# Fitting an antibody to a peptidase domain

A leucine near the target's N terminus sat where the heavy and light chains of the starting antibody met, between an alanine from one and tyrosines from the other. It belonged to a peptidase S24/S26A/S26B/S26C domain-containing protein from unclassified Elusimicrobiota, in a site that mixed hydrophobic side chains, exposed backbone and charge.

Target sequence: MVLKAFRLEGSSMRPLFRAGDTALVAPSRLGRGDCAVYRAGGRALLHRVAGFAGDRVVLRDDGWELPPHAVHPRHILGRVVSRNPLKSGLPGYAWFLARGLLKWLRKNPSSRN

Starting antibody Fv: VH: QVQLLESGAELARPGASVKLSCKASGYTFTDYDMQWVRQRPGQGLEWIGAIDPEDGGTRYSQKFKGKATLTADTSSSTASMQLSSLASEDSAVYYCARLGASFDYWGQGTSVTVSS VL: DIQMTQSPSSLSASLGGKVTITCKANQDIEEILAWYQHKPGKGPRLLIYYSSYLQSGISSRFSGSGSGRDYSFSISNLEPEDAATYYCLQIRNYPATFGGGTKLEIK

Predicted structure:
Amino acid sequence: MVLKAFRLEGSSMRPLFRAGDTALVAPSRLGRGDCAVYRAGGRALLHRVAGFAGDRVVLRDDGWELPPHAVHPRHILGRVVSRNPLKSGLPGYAWFLARGLLKWLRKNPSSRN
Amino acid sequence: QVQLLESGAELARPGASVKLSCKASGYTFTDYDMQWVRQRPGQGLEWIGAIDPEDGGTRYSQKFKGKATLTADTSSSTASMQLSSLASEDSAVYYCARLGASFDYWGQGTSVTVSS
Amino acid sequence: DIQMTQSPSSLSASLGGKVTITCKANQDIEEILAWYQHKPGKGPRLLIYYSSYLQSGISSRFSGSGSGRDYSFSISNLEPEDAATYYCLQIRNYPATFGGGTKLEIK
Repeated sequence: MVLKAFRLEGSSMRPLFRAGDTALVAPSRLGRGDCAVYRAGGRALLHRVAGFAGDRVVLRDDGWELPPHAVHPRHILGRVVSRNPLKSGLPGYAWFLARGLLKWLRKNPSSRN
Repeated sequence: QVQLLESGAELARPGASVKLSCKASGYTFTDYDMQWVRQRPGQGLEWIGAIDPEDGGTRYSQKFKGKATLTADTSSSTASMQLSSLASEDSAVYYCARLGASFDYWGQGTSVTVSS
Repeated sequence: DIQMTQSPSSLSASLGGKVTITCKANQDIEEILAWYQHKPGKGPRLLIYYSSYLQSGISSRFSGSGSGRDYSFSISNLEPEDAATYYCLQIRNYPATFGGGTKLEIK
């Protein structure tokens, strides 16, 4: 397995990824709940796979601060490899969706009866 | 085959500056960050900083901020480190290394000697 | 910063033998640790990455293991060319930090 390391900046993937952390990626297929490193505007970025739109991968930050965006597979650098189960697969997807629900609930307190 | 070829040995006086180069071949230069590491005589390996050749973004060990300046020239596939205000403690062997899964390919090292 | 404590600092062993070197981190580094061989006049050589993965072209006599904060590196069937200084490196979080090194001599 050929791995590649990327140094992370920013806070959009907290708490699982923090500024100065290293993400290891492998060239492999992506599924919902995986984390992917991709290139946009000459920069390497890391976000969660929220789903797919046609041949494009739909990515979103764990903080749910930015809208989801579709990325062409040619810009995907790899899938994050980690022993932390919340960084990939169905456990990762469940955790990611829970984060989104919690953010929505904080912004819409009237919906909590 | 991946190869990193470093520039030749430097002899400098205190207060001078030197610029070390690291020419990459055998891979797409802009796909991998370049690291810089030093080894002082009789001591271990010490990380200096890194550069992303795609956008020129740099990161430095706190100890080397103001001492080292990293650049990359994509047209020649060459990463460079300038060391300023040289002092005797800057005498060391300096390595460049590519960031793959870890620092997977290294240059042969450039010796810098600072003497009065 | 993450500190790496490597032991022993030096080691002498016989041809055909086996040695084990350890690195301990002061915090969990999630297996993002590598092992290097360094000989005078040459650049370091990557042997093991992600705690236990063998770099391409490296003999299976080299092995690594560990998780969390505690990591081990072993060389089996020692050969004369194994005389070198060995280092661990963590890149889990920057700044990248090396262990202090282990000088291996072959008798």

All structures and binding effects here were computed, not measured. Numbering runs sequentially along each chain, with antibody residues marked heavy or light. In each round, a script made substitutions in the template, the best design so far.

## Round 1: heavy L99M, light Y49Q and I91L

With heavy L99M plus light Y49Q and I91L, interaction with the target was predicted to be strongly disfavoured. In the template, heavy Leu99 touched target Ala5, light Tyr49 met target Met1 and Leu3, and light Ile91 lay against target Thr22. The variant had no reliable pose, so the loss could not be traced to one substitution.

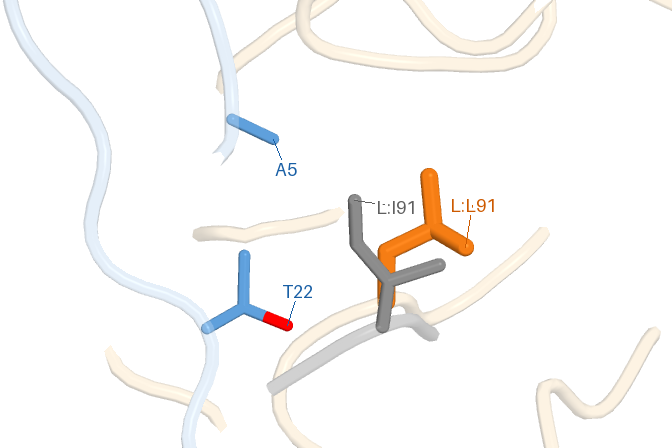
Light I91L beside target Ala5 and Thr22, with the old side chain gray, the new one orange and target residues blue. The close-ups each come from a single predicted structure, whose polar contacts are dashed; the discussion ignores those that don't recur across predictions.

## Round 2: light Y49L

Light Y49L severely impaired predicted binding. This framework tyrosine had rested on target Leu3 and hydrogen-bonded to the backbone of target Met1. Leucine is hydrophobic but lacks the ring and hydroxyl, which may explain why no dependable pose emerged.

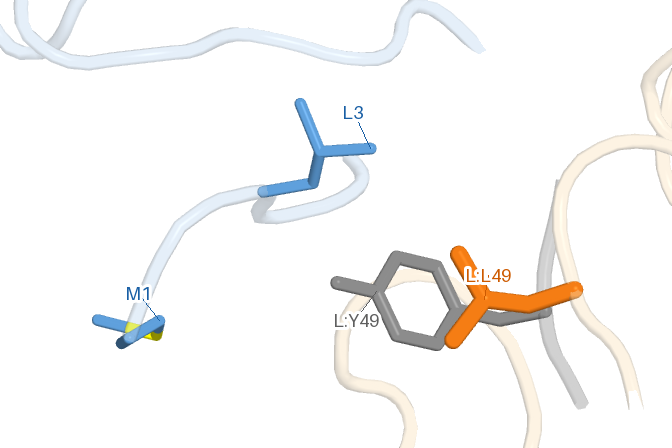
Light Y49L with target Met1 and Leu3.

## Round 3: light Y49S

In the light Y49S variant, modelled recognition was far poorer. The antibody again could not be placed with confidence. Serine retained a hydroxyl, but was probably too short to reach target Met1 or cover target Leu3.

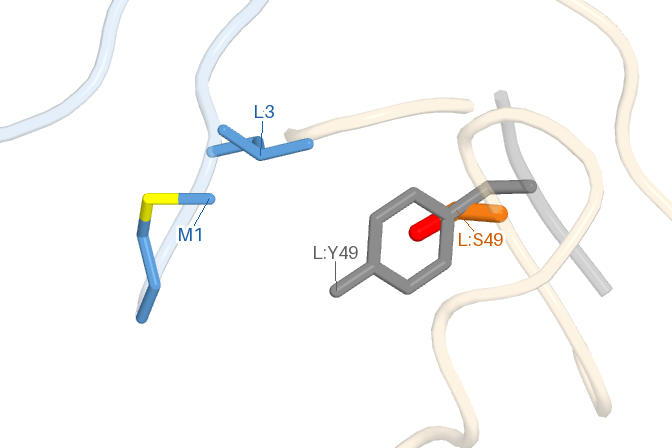
Light Y49S with target Met1 and Leu3.

## Round 4: light E30F

With light E30F installed, the antibody was predicted to be a far inferior binder. Light Glu30 had formed a salt bridge with Lys87 on a target helix. Phenylalanine cannot supply that charge, a plausible cause of the loss, although the variant's pose was uncertain.

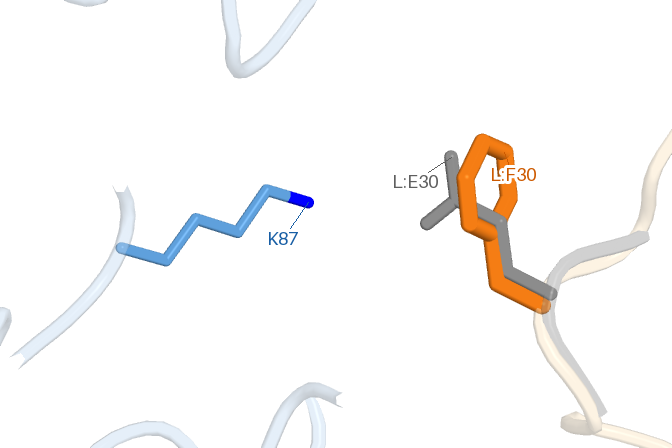
Light E30F, laid onto the earlier design's pose, with target Lys87.

## Round 5: heavy D31Q

The heavy D31Q variant was expected to bind more tightly, and it became the template. Both aspartate and glutamine hydrogen-bonded to target Lys4 through their own backbone. That unchanged contact did not explain the gain.

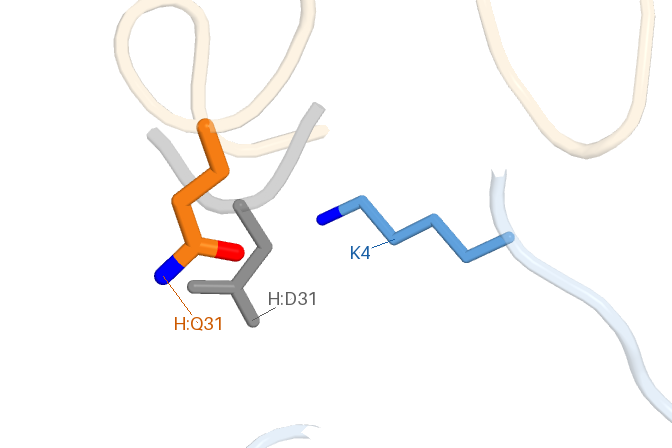
Heavy D31Q with target Lys4.

## Round 6: light Y49K

Under light Y49K, the computed interaction was heavily disfavoured. Lysine found no lasting contact to replace those with target Met1 and Leu3. Since hydrophobic, small polar and charged replacements had all fared badly, the position seemed to need tyrosine's broad ring, perhaps with its hydroxyl.

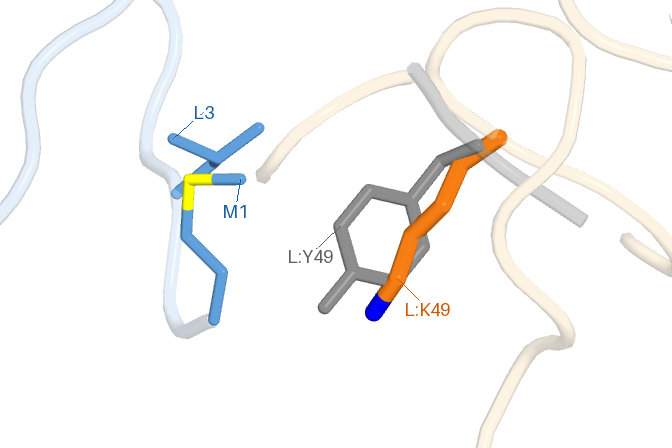
Light Y49K with target Met1 and Leu3.

## Round 7: light R92K, N93R and Y94D

Light R92K, N93R and Y94D together improved predicted binding, and all were carried forward. Light Lys92 kept arginine's salt bridge to target Asp21 and its backbone pairing with target Thr22. It also gained a hydrogen bond to that threonine and avoided arginine's close approach to the like-charged target Lys87.

Light Asn93 had hydrogen-bonded to target Gly20 and Asp21. Arginine instead bonded to the backbone of target Ala19 and formed a salt bridge with Asp21, though it came near target Arg18. Light Asp94 traded tyrosine's packing on target Arg7 and Gly20, and its backbone bond to Gly20, for a salt bridge with Arg7.

Elsewhere, heavy Asp33 lost its bridge to target Arg7, heavy Glu54 left target Gly42, and light Tyr53 left target Met1. Better charge matching along CDR-L3 may have outweighed these losses, but no substitution could be credited alone.

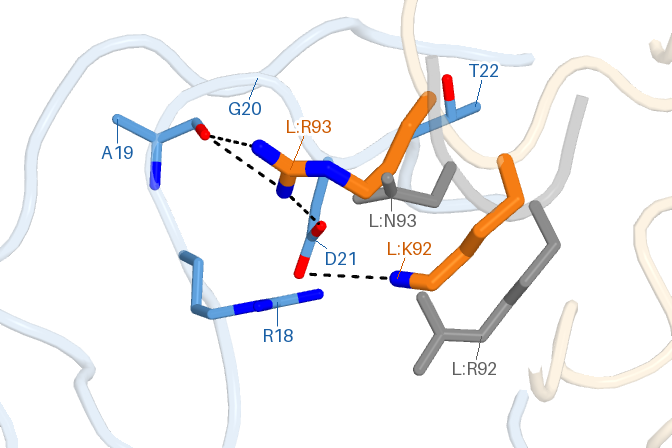
Light N93R and R92K with target Arg18, Ala19, Gly20, Asp21 and Thr22.

## Round 8: light S52N

In the light S52N variant, predicted recognition was about the same, so the template stayed. Serine had made no stable contact, whereas asparagine hydrogen-bonded to target Arg83, which light Tyr50 now engaged too. Such surface bonds may only repay the cost of displacing water.

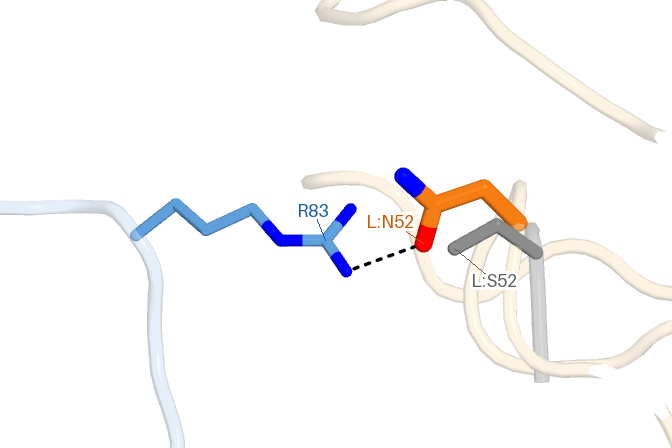
Light S52N with target Arg83.

## Round 9: heavy Q31E and G100Y, light K92Q

Heavy Q31E and G100Y with light K92Q gave a much weaker predicted binder. Heavy Glu31 kept the backbone bond to target Lys4. Heavy Tyr100 preserved glycine's backbone pairing with target Ala5 and added packing on target Val2, Leu3 and Lys4. Light Gln92, however, lost the salt bridge to target Asp21 and some bonding to target Thr22. The lost charge pairing may have outweighed the new packing, though it was not tested alone.

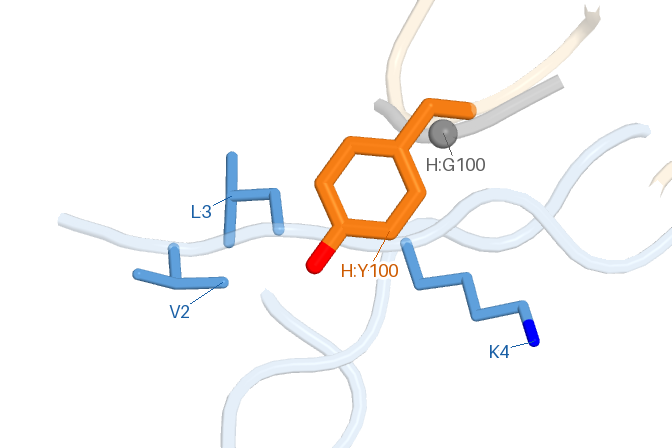
Heavy G100Y with target Val2, Leu3 and Lys4.

## Round 10: light Y53N

The light Y53N variant was expected to bind much like the template and was not kept. Light Tyr53 had by now settled against target Leu3, which asparagine only grazed. This ring appeared dispensable, unlike that of light Tyr49 on the same leucine.

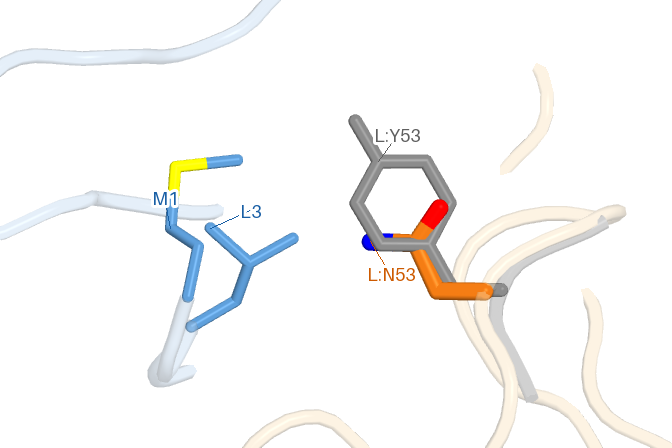
Light Y53N with target Met1 and Leu3.

## Round 11: heavy Y32W and G100Y, light Y53N

With heavy Y32W and G100Y plus light Y53N, the modelled interaction was disfavoured. Heavy Trp32 still leaned on target Lys4, heavy Tyr100 reached target Val2, and light Asn53 merely brushed target Met1 and Leu3. Heavy Gln31 lost its backbone bond to target Lys4, suggesting that the larger heavy-chain rings disturbed the fit along this strand.

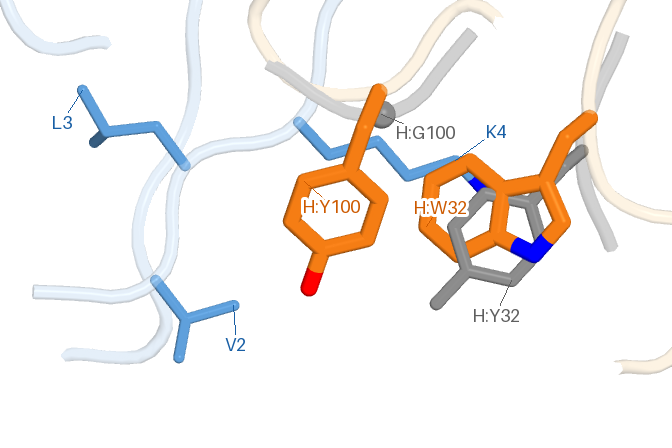
Heavy G100Y and Y32W with target Val2, Leu3 and Lys4.

## Round 12: heavy Y32S, light E30W and Y53F

Heavy Y32S with light E30W and Y53F impaired predicted binding. Heavy Ser32 replaced packing on target Lys4 with a hydrogen bond, while light Phe53 stayed on target Leu3. Light Trp30 gave up the salt bridge to target Lys87 and lay against target Asp21. The lost bridge was a plausible contributor, as in round 4.

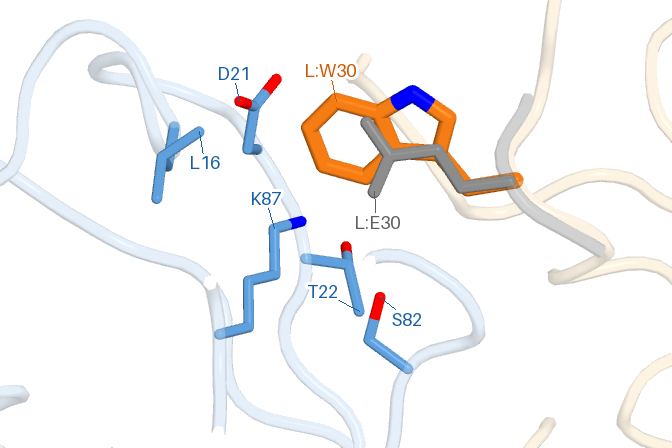
Light E30W with target Leu16, Asp21, Thr22, Ser82 and Lys87.

## Round 13: heavy L99W, light Y50L and D94S

In the variant carrying heavy L99W with light Y50L and D94S, computed recognition was far poorer. No trustworthy pose emerged. Tryptophan may have crowded target Ala5, leucine may have failed to span target Leu3, Leu24 and Val81 as light Tyr50 had, and serine could not form a salt bridge with target Arg7.

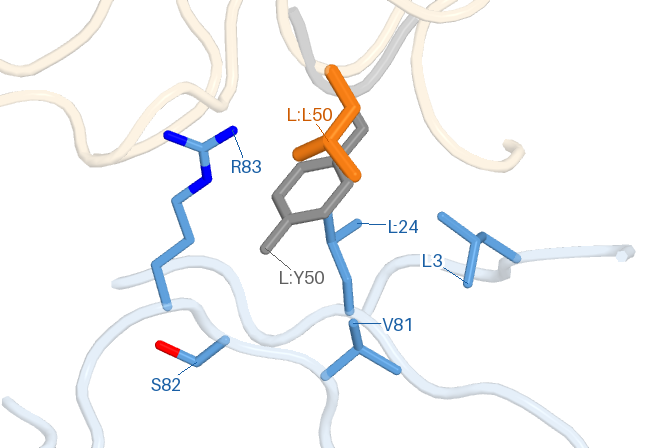
Light Y50L with target Leu3, Leu24, Val81, Ser82 and Arg83.

## Round 14: heavy Y32F, light I32T and R93K

With heavy Y32F and light I32T and R93K installed, the predicted binder was greatly inferior. Heavy Phe32 still touched target Lys4, and light Thr32 still touched target Thr22. Light Lys93 kept the bridge to target Asp21 but lost the bond to target Ala19, perhaps for want of arginine's branched tip. These modest changes did not fully explain so large a drop.

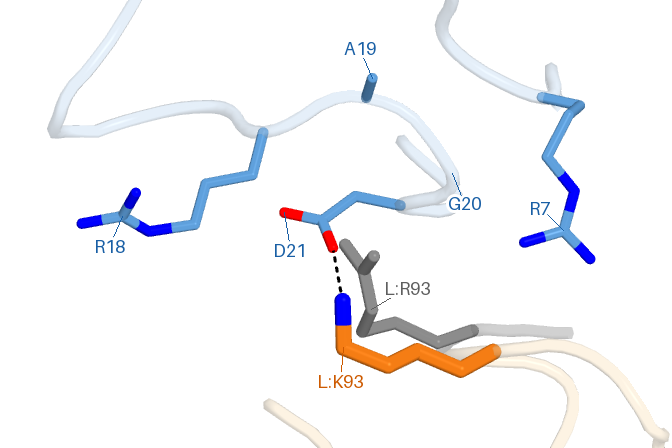
Light R93K with target Arg7, Arg18, Ala19, Gly20 and Asp21.

## Round 15: heavy L99F, light Y50Q and R93V

The variant with heavy L99F and light Y50Q and R93V was expected to bind far more loosely. Its pose was unresolved. Added bulk near target Ala5, a polar residue on the target's hydrophobic patch and the loss of a positive partner for target Asp21 were all possible causes.

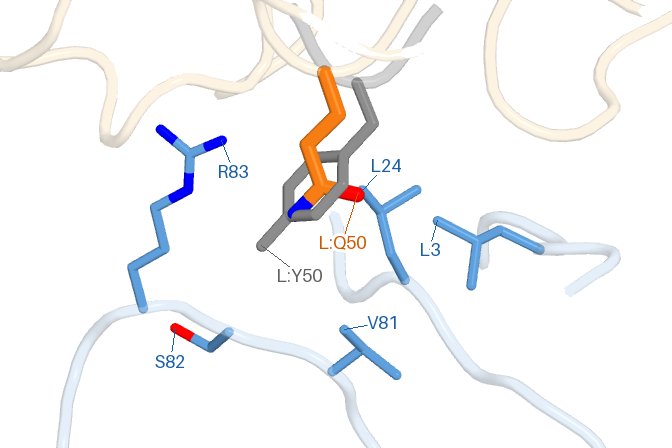
Light Y50Q with target Leu3, Leu24, Val81, Ser82 and Arg83.

## Round 16: light Y53T

Under light Y53T, the predicted interaction was essentially unaffected, and the template stood. Threonine lost touch with target Leu3, while light Ile32 and Arg93 gained packing on target Leu24 and Arg18, respectively. As in round 10, the ring seemed to contribute little.

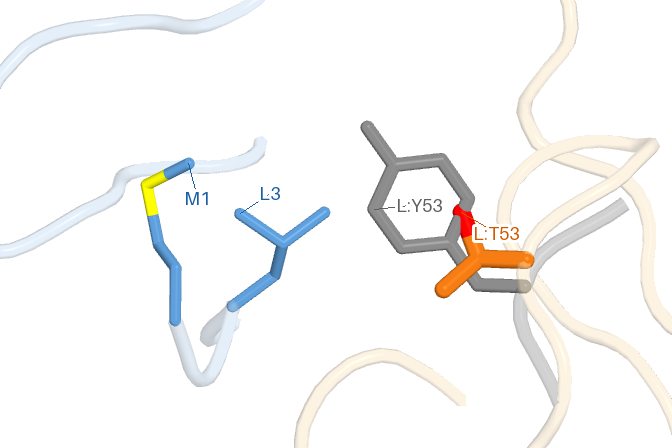
Light Y53T with target Met1 and Leu3.

## Round 17: heavy G100R, light E31D and Y50H

Heavy G100R with light E31D and Y50H left predicted binding about unchanged, and the set was not adopted. Heavy Arg100 kept the backbone pairing with target Ala5, and light Asp31 added a salt bridge to the existing packing on target Arg83. Light His50 covered target Leu3, Leu24 and Val81 as tyrosine had, suggesting that another flat ring could serve.

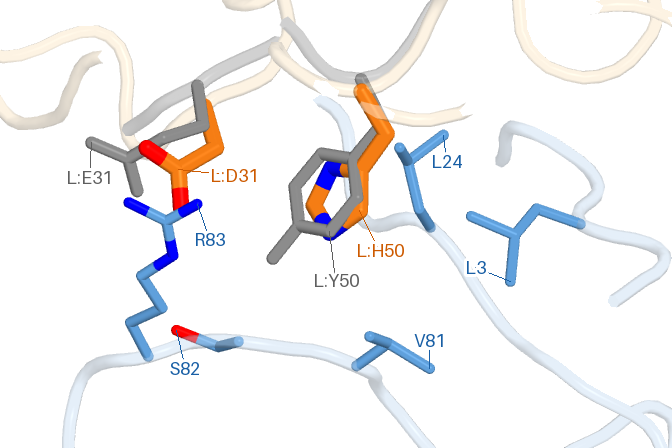
Light Y50H and E31D with target Leu3, Leu24, Val81, Ser82 and Arg83.

## The design with heavy D31Q and light R92K, N93R and Y94D

The best design came from round 7 and was predicted to bind far better than the start.

Final sequence: VH: QVQLLESGAELARPGASVKLSCKASGYTFTQYDMQWVRQRPGQGLEWIGAIDPEDGGTRYSQKFKGKATLTADTSSSTASMQLSSLASEDSAVYYCARLGASFDYWGQGTSVTVSS VL: DIQMTQSPSSLSASLGGKVTITCKANQDIEEILAWYQHKPGKGPRLLIYYSSYLQSGISSRFSGSGSGRDYSFSISNLEPEDAATYYCLQIKRDPATFGGGTKLEIK

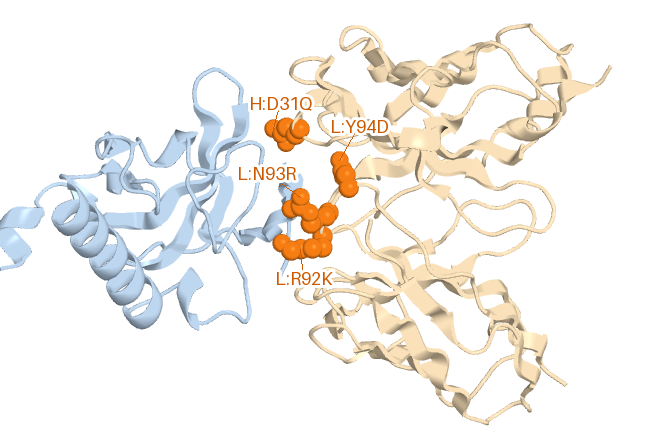
The final complex, with the target pale blue, the antibody pale orange and side chains that differ from the start as orange spheres.

## What the target wanted

The predictions favoured aromatic cover around target Leu3: tyrosine at light 49, and a flat ring at light 50 that also reached target Leu24 and Val81. Light 52 and 53 tolerated the small polar residues tried.

They also favoured matched charges, with light Glu30 facing target Lys87, light Lys92 and Arg93 facing target Asp21, and light Asp94 facing target Arg7, although the CDR-L3 residues were only tested in combinations. Along target Lys4 and Ala5, the preferred design had heavy Gln31 and Gly100 making backbone hydrogen bonds, with heavy Tyr32 and Leu99 supplying packing.

The clearest changes to avoid were replacing light Tyr49 and putting an aromatic residue at light 30. On evidence from combined substitutions alone, the predictions also argued against bulky rings at heavy 99 and against removing charge from light 92 to 94.